Student: What is the starting design, and how does it sit on its target? The binder is an antibody Fv, and the target is a glutathione S-transferase from Pseudomonadota.

Target sequence: MLKIWGRANSSNVKKALWAAEELSIPYENIPAGGAHGIVDSPEYRAINPNSRVPAIEDDGFALWESNTIVRYLAAKYGKSTLHIEDATKRASAEKWMDWTTSSIAGPFRDVFWNTVRLAPDQQDHAAKAKGLEACGEMFAIADAALAAEPYLSGSDFGVGDIPLGCFAYAWFEMPIKRPDHPHLLAWYERLKARPAYQKAVMTPLT

Starting design: VH: QVQLQESGPGLVKPSQTLSLTCTVSAYSITDSYHWNWIRQHPGKGLEWIGYISSVGTIRYNPSLKSRVTISRDTSKNQFSLKLSSVTAADTAVYYCARMVFVKSDESWGQGTTLTVSS VL: DIQMTQSPSSLSASVGDRVTITCRASQNVYNDVAWYQQKPGKVPKPLIYSDNKLYSGVPSRFSGSGSGTDFTLTISSLQPEDVATYFCHQEWVFPFTFGAGTKLELK

The two are predicted to dock like this:
């Protein structure tokens, strides 16, 4: 039985939940982190020493790092929906996973926290403005790639689409002014048609 | 061309709950965008009331939050406003609107006048 | 909440005049100001978003400018069909708020 620890409103947890749904893996989602706590307990730190979510346990095998979890689930449960066997195509898809973590996650947190998550009197609007500019520039890179291919993974949906797809939902659904990214928008519309995306990613923003 | 149409009673007595419905045609309220309620008091400016998003996220104007409920019926492609404990200060033209935060069209209903009078 | 102070509350001008309407935000709203036109008996119509960008179909005589706290809507050459009430709207900080409006009339 696959166990996935993490609060469902975390973009990183959504990566694991969405991958599991795409692969039709039976799983139990155990709330953790934020208001749910438990991540500082000795029991949790034995699974993930960083005290962060997500973490998984798959028949006794513990794993952390959300992008690694997505790759692990795709490789082990091995459907053509996510896993990419050709090394060149896989590397070309996987760069978007790492790029999302290195280039999107930080600026995006500045936008999302200062728009949705923090109370109005706690919001840092200068950080929001800087985050919006950075996200706009980074999303333009993905938009350009999606002019040439329908997915970040290439002609078909795959692992390369999972991390950015989790941020794209909030990006397009927050009450913010966005630059015009028509190919990114079209890609987001294709993701919205997927039942797994609807279930795992498209939840009320909190 | 998305079209929005408000409907409601026109007249409501003080202390009652006003209930308005916006019927949307030519676009599904679950596909994208924010579905808003806005009102305009006689001789005054516009006041944003709240929205419901395509995925059910709801936000309210804090000044009205204790009295307002926004909901949707996706099978009828409608979203609705309830405002409880109304007073004469709630007399206004009520609009529903689709708002798009990307460069694109913003669409409003024609508005419906609601009068709070004993 | 961010207050949007519009001035003047009303004005009269002649066809061909340059018209300027101002809006001041109680705090920095960067460039997230929209302008709306409401003709008598009609619904508000968006004119401008993100301070200075025109919605599709809006005549080029309309322009927006400003940043931070001070914003201006300009009509370069007033036409008879521009008789309306104009509203500014900040879309930066929740809850989003409108100015009280500027009623524009022909002399």

Tutor: Every structure and outcome here is a computed prediction, with no experiment to confirm it. Numbering runs sequentially along each chain rather than following an antibody scheme.

Heavy-chain His34 and Phe101 and light-chain Phe96 gather around Pro175 in a target loop, where Lys177 forms a salt bridge with light-chain Glu91. Light-chain Trp92 lies along the target helix running from His125 to Leu132. Heavy-chain CDR1 hydrogen-bonds to target Glu189 and Lys192, while heavy-chain CDR2 reaches target Tyr169, Met202 and Leu205. Each variant is compared with the parent, the best design so far.

Student: What happens with heavy-chain T57S and light-chain E91D?

Tutor: This variant scores above the starting design and becomes the parent. Both swaps trim a side chain while preserving its chemistry. Ser57 keeps threonine's hydrogen bond to the backbone of target Leu205, and Asp91 keeps the salt bridge to target Lys177, though without glutamate's packing.

Elsewhere, heavy-chain Tyr51 takes over from light-chain Phe96 against target Pro175. Heavy-chain Arg59 gains a hydrogen bond to the backbone of target Val116, and heavy-chain Ser32 loses one to target Lys192. The interface may settle more comfortably, but neither swap can be credited alone.

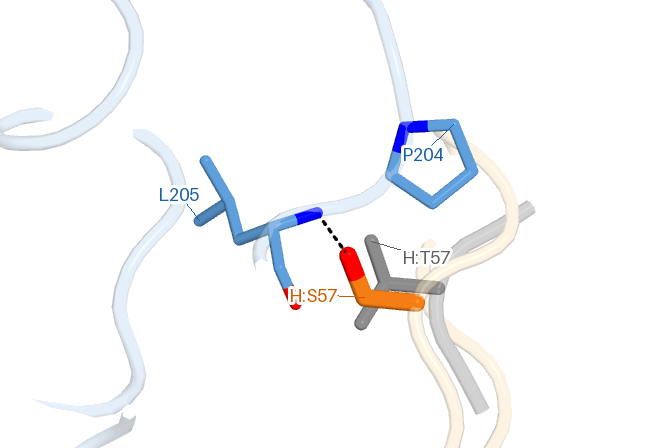
Heavy-chain T57S beside target Pro204 and Leu205, with the old side chain gray, the new one orange and target residues blue. Throughout, dashed lines are the polar contacts of just the one model drawn; the text counts only contacts that most of the models share.

Student: How about heavy-chain H34E and R59Y with light-chain Y30D?

Tutor: It scores far below the parent. In the parent, His34 hydrogen-bonds to the backbone of target Glu173 and rests on Pro175, Arg59 engages target Val116, and Tyr30 leans on target Ala129. The variant cannot be placed reliably, so its contacts are unknown. Glutamate cannot normally donate a hydrogen bond as histidine can, and target Glu173 might repel it, but any of these swaps could be responsible.

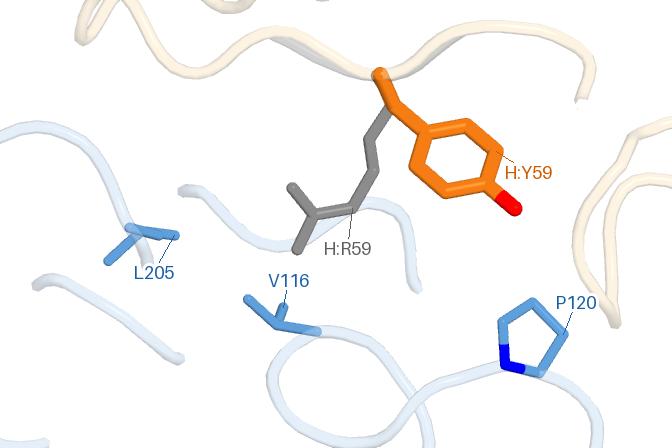
Heavy-chain R59Y, overlaid on the parent's pose, with target Val116, Pro120 and Leu205.

Student: And light-chain S50E, W92Q and V93A?

Tutor: That combination scores far below the parent, with no dependable binding arrangement. The parent's Ser50 only grazes target Lys177, and its Val93 touches target His125. Trp92, however, covers target His125, Lys128, Ala129 and Leu132, and its backbone hydrogen-bonds to Lys128. Trading that broad ring for a smaller, polar glutamine is a plausible cause, although this variant does not isolate it.

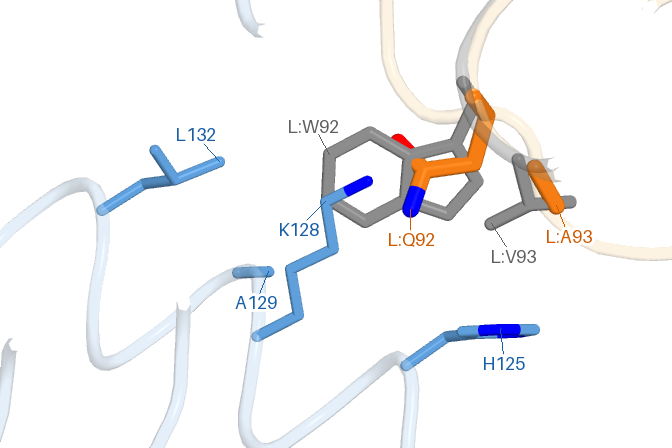
Light-chain W92Q and V93A, overlaid on the parent's pose, with target His125, Lys128, Ala129 and Leu132.

Student: What do heavy-chain S57V and F101M do alongside light-chain D91S?

Tutor: Together they score far below the parent, and the pose becomes uncertain. Valine lacks the hydroxyl that Ser57 offers the backbone of target Leu205. Methionine replaces the flat ring resting on target Pro175 and Ile176 with a flexible chain, and serine cannot supply Asp91's charge opposite target Lys177. Each could contribute.

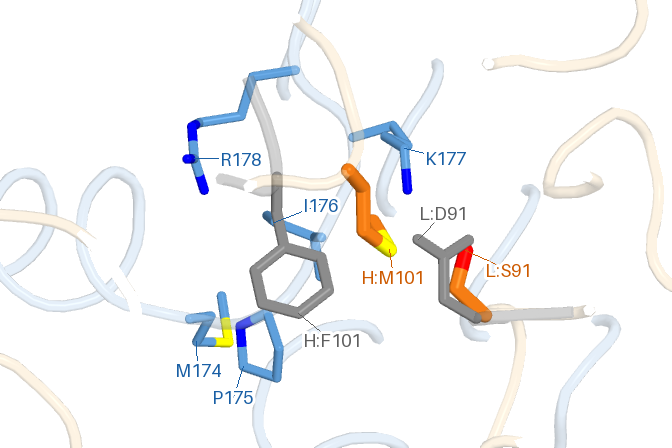
Heavy-chain F101M and light-chain D91S, overlaid on the parent's pose, with target residues Met174 to Arg178.

Student: What about light-chain W92R by itself?

Tutor: It scores far below the parent, and here a single swap is responsible. There is no trustworthy pose for reading arginine's contacts. It probably cannot match tryptophan's coverage of the target helix, and it would bring positive charge near target Lys128. A need for a broad aromatic surface would also fit the glutamine variant.

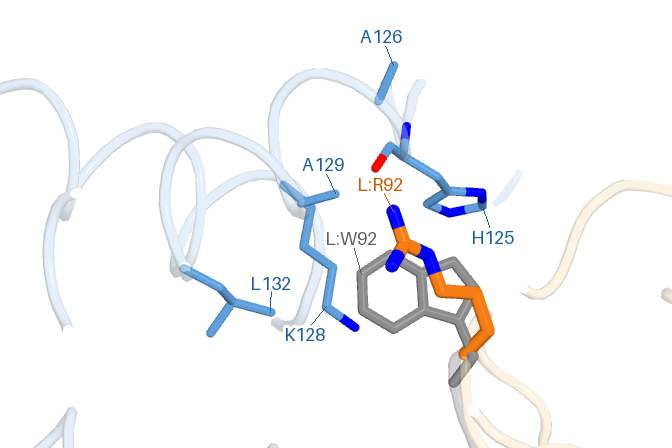
Light-chain W92R, overlaid on the parent's pose, with target His125, Lys128, Ala129 and Leu132.

Student: How does heavy-chain V55G fare?

Tutor: It scores above the parent and is carried forward. Val55 sits against target Tyr169 and Glu173 in the parent. Glycine gives up that packing, but its backbone hydrogen-bonds to Glu173, and heavy-chain Ser53 gains a bond to the same residue. Removing a branched, nonpolar side chain seems to let the loop bring its polar groups around the target's carboxylate.

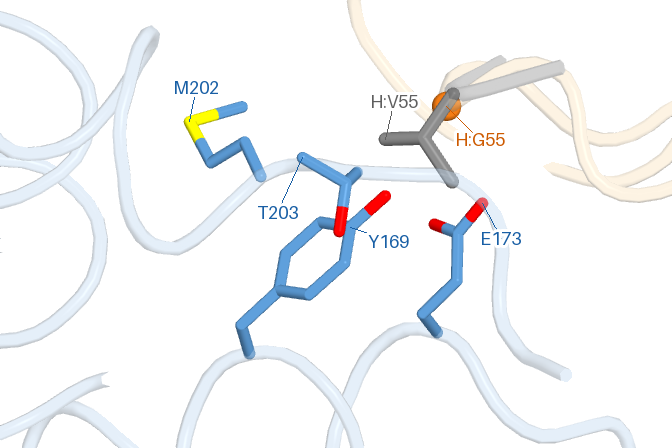
Heavy-chain V55G with target Tyr169, Glu173, Met202 and Thr203.

Student: What comes of heavy-chain S57I and F101M with light-chain F94Y?

Tutor: The variant scores far below its parent and has no reliable placement. Isoleucine cannot reproduce the Ser57 hydroxyl's bond to the backbone of target Leu205. Methionine removes the ring on target Pro175 and Ile176, while tyrosine adds a hydroxyl to Phe94, another partner of Pro175. Both variants containing F101M fare poorly, but both also change heavy-chain Ser57 and a light-chain residue, so the cause stays open.

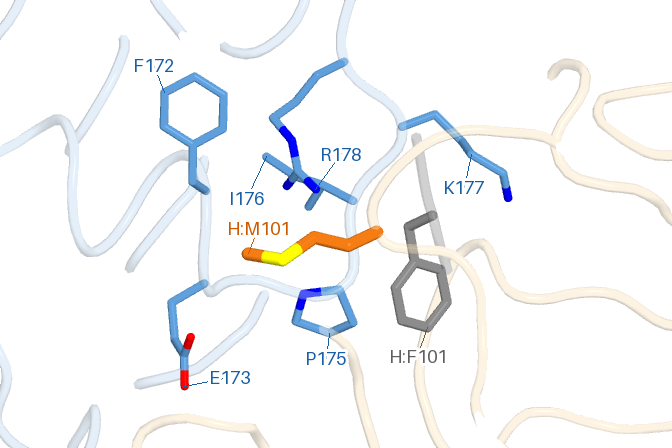
Heavy-chain F101M, overlaid on the parent's pose, with target residues including Pro175, Ile176 and Arg178.

Student: And light-chain D91W alone?

Tutor: That scores far below the parent. Asp91 forms the salt bridge with target Lys177, and tryptophan is both uncharged and much larger. With no convincing pose, lost charge cannot be separated from crowding. Since glutamate and aspartate both make the bridge, this position appears to suit an acid.

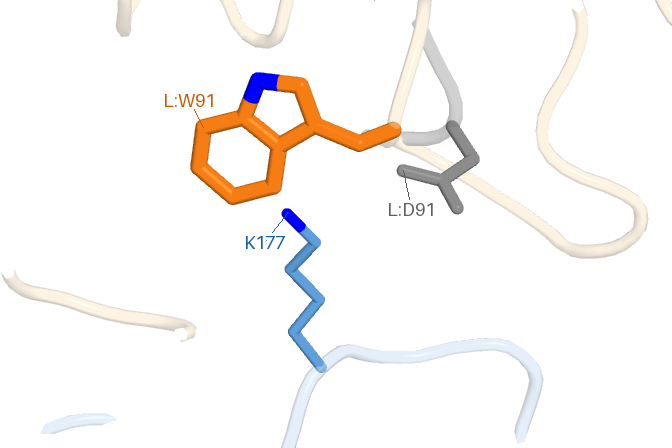
Light-chain D91W with target Lys177.

Student: What happens with heavy-chain D31K and S32V?

Tutor: The pair scores about level with the parent, which stays. Ser32 has no lasting target contact, whereas Val32 nestles against target Phe172, Leu185 and Tyr188, a hydrophobic patch suited to its methyl groups. Lys31 only brushes target Glu189 and Lys192, and the backbone hydrogen bond to Lys192 passes from heavy-chain Asp31 to Thr30. Heavy-chain His34 also loses its packing on target Pro175, so gains and losses may cancel.

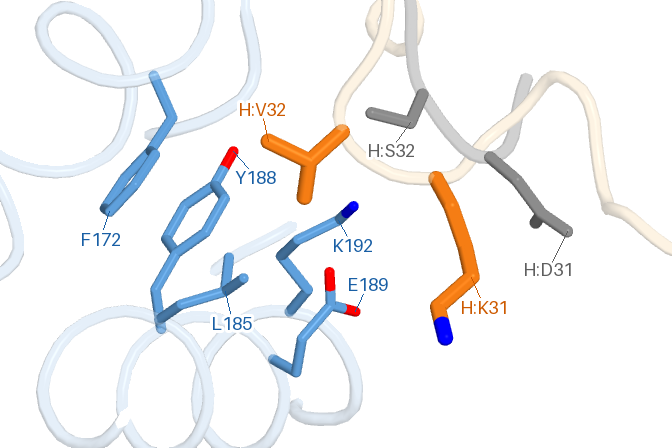
Heavy-chain S32V and D31K with target Phe172, Leu185, Tyr188, Glu189 and Lys192.

Student: What does heavy-chain R59S do?

Tutor: It scores roughly even with the parent and is not kept. Arg59 rests against target Val116, while serine makes no consistent contact. That suggests the arginine's packing contributes little.

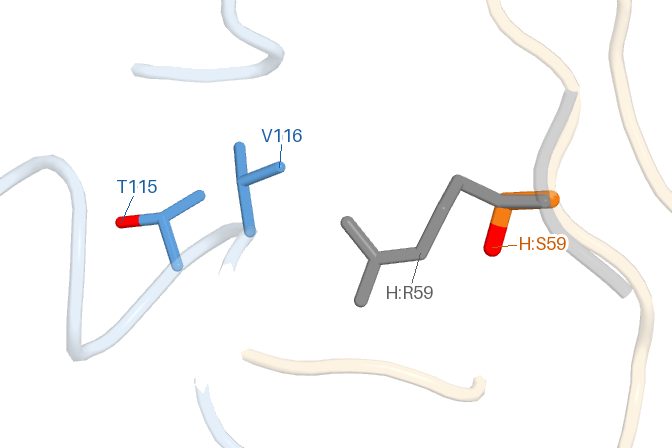
Heavy-chain R59S with target Thr115 and Val116.

Student: How about heavy-chain H34Y?

Tutor: This one scores below the parent. Like histidine, tyrosine bonds to the backbone of target Glu173 and touches Pro175. It also packs against target Met174 and bonds to its backbone, while light-chain Asp32 gains contact with target Lys177. These contacts do not explain the drop. The larger ring may fit less easily, and a longer list of contacts need not mean a better design.

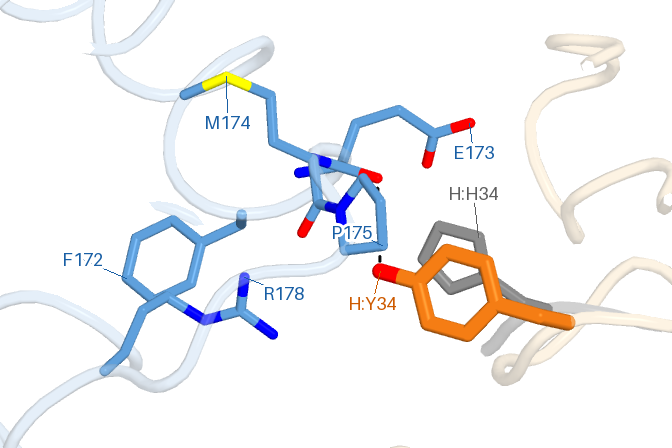
Heavy-chain H34Y with target residues including Glu173, Met174 and Pro175.

Student: What if heavy-chain D31K and S32V come with light-chain F94L?

Tutor: This variant scores above the parent, and all three swaps carry forward. Val32 again finds the hydrophobic patch, now adding a backbone hydrogen bond to target Glu189. Lys31 remains marginal, with heavy-chain Thr30 taking over the bond to target Lys192. Leu94 touches target Pro175, as phenylalanine does.

On the heavy chain, Phe101 gains a backbone-to-backbone bond with target Arg178, His34 shifts its packing from target Pro175 to Glu173, and Ser57 lets go of target Leu205. Because the heavy-chain pair alone scores level, F94L makes the difference in this setting, perhaps because a smaller side chain lets neighboring loops settle. Its effect without the pair is unknown.

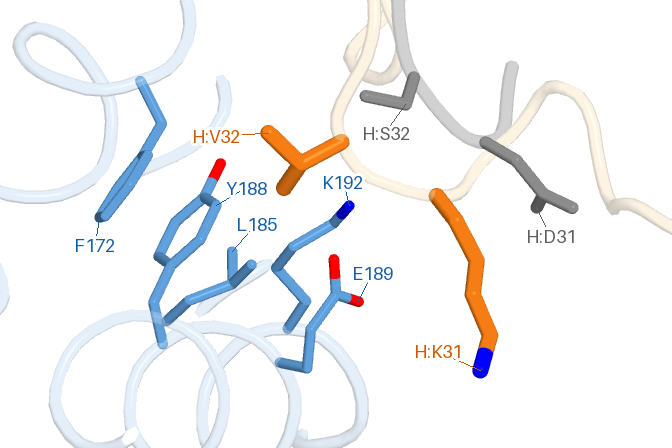
Heavy-chain S32V and D31K beside target Phe172, Leu185, Tyr188, Glu189 and Lys192.

Student: And heavy-chain G55L and F101Y with light-chain D32E?

Tutor: They score far below the new parent, leaving the pose unresolved. Leucine could crowd the place where Gly55 bonds to target Glu173. Tyrosine adds a hydroxyl where Phe101 meets target Ile176 and Arg178, and glutamate lengthens the side chain against target Lys177. All add bulk, but their effects cannot be separated.

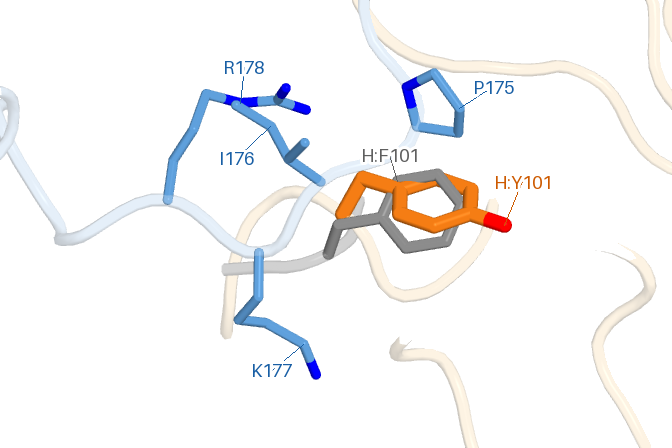
Heavy-chain F101Y with target Pro175, Ile176, Lys177 and Arg178.

Student: What about light-chain Y30N, D32N and L94Y?

Tutor: That set scores far below the parent. Tyr30 lies against target His125 and Ala129, whereas Asn30 scarcely reaches Ala129. Asp32 packs against target Lys177, which neutral Asn32 only skims. Tyr94 keeps the contact with target Pro175, joined by light-chain Phe96.

On the heavy chain, Lys31 gains a backbone bond to target Lys192, but Val32 loses target Tyr188 and its bond to Glu189, and Val102 loses target Pro179. Reduced aromatic coverage and charge pairing may loosen the fit across both chains.

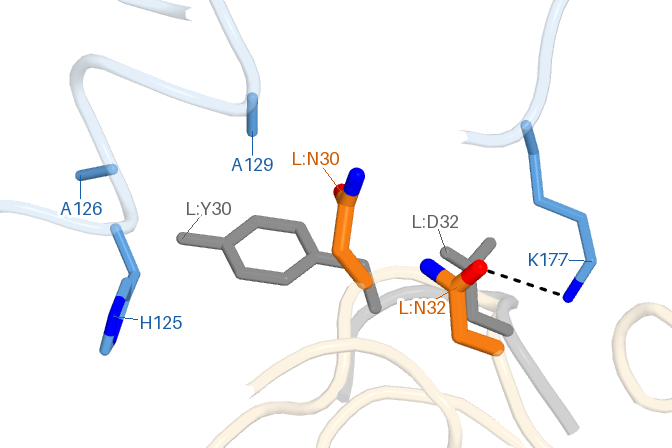
Light-chain Y30N and D32N with target His125, Ala126, Ala129 and Lys177.

Student: How do heavy-chain G55K and R59K fare?

Tutor: They score far below the parent. Lys55 reaches target Tyr169 and Met202 but lacks glycine's backbone bond to Glu173, and heavy-chain Val32 loses its bond to target Glu189. Neither residue at position 59 holds a steady contact, so G55K is the likelier cause. That fits the valine and leucine results, suggesting that position 55 does better without a bulky side chain.

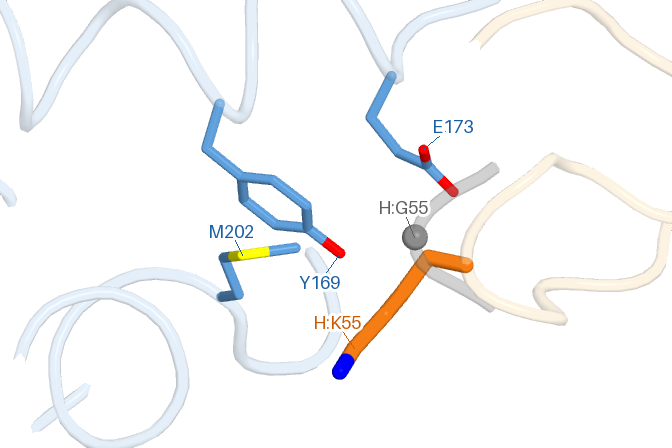
Heavy-chain G55K with target Tyr169, Glu173 and Met202.

Student: Which design is best overall?

Tutor: The one carrying heavy-chain D31K, S32V, V55G and T57S with light-chain E91D and F94L. It scores far above the start, and its interface is predicted with confidence.

Final design: VH: QVQLQESGPGLVKPSQTLSLTCTVSAYSITKVYHWNWIRQHPGKGLEWIGYISSGGSIRYNPSLKSRVTISRDTSKNQFSLKLSSVTAADTAVYYCARMVFVKSDESWGQGTTLTVSS VL: DIQMTQSPSSLSASVGDRVTITCRASQNVYNDVAWYQQKPGKVPKPLIYSDNKLYSGVPSRFSGSGSGTDFTLTISSLQPEDVATYFCHQDWVLPFTFGAGTKLELK

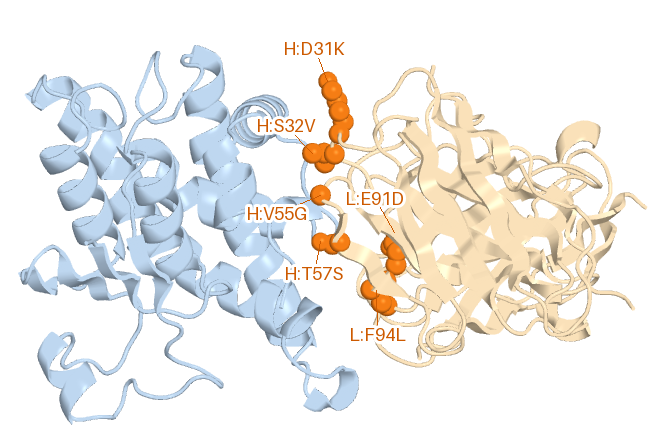
The whole final complex, with the target pale blue, the binder pale orange and side chains that differ from the start as orange spheres.

Student: So what does this target want from a binder?

Tutor: The predictions favor a broad aromatic, light-chain Trp92, along the target's His125 helix, and an acid, light-chain Asp91, opposite target Lys177. They also favor heavy-chain Gly55, which in the final design joins Ser53, Ser54 and Ser57 in hydrogen-bonding to target Glu173, and histidine over tyrosine at heavy-chain position 34. Single swaps support those four choices.

With less certainty, they favor light-chain Leu94 on target Pro175, heavy-chain Phe101 on target Ile176, and heavy-chain Val32 in the hydrophobic patch, along with keeping light-chain Tyr30 and Asp32. Heavy-chain position 59 looks tolerant. They argue against bulk at heavy-chain position 55, polar or charged replacements for light-chain Trp92, and giving up the acid at light-chain position 91.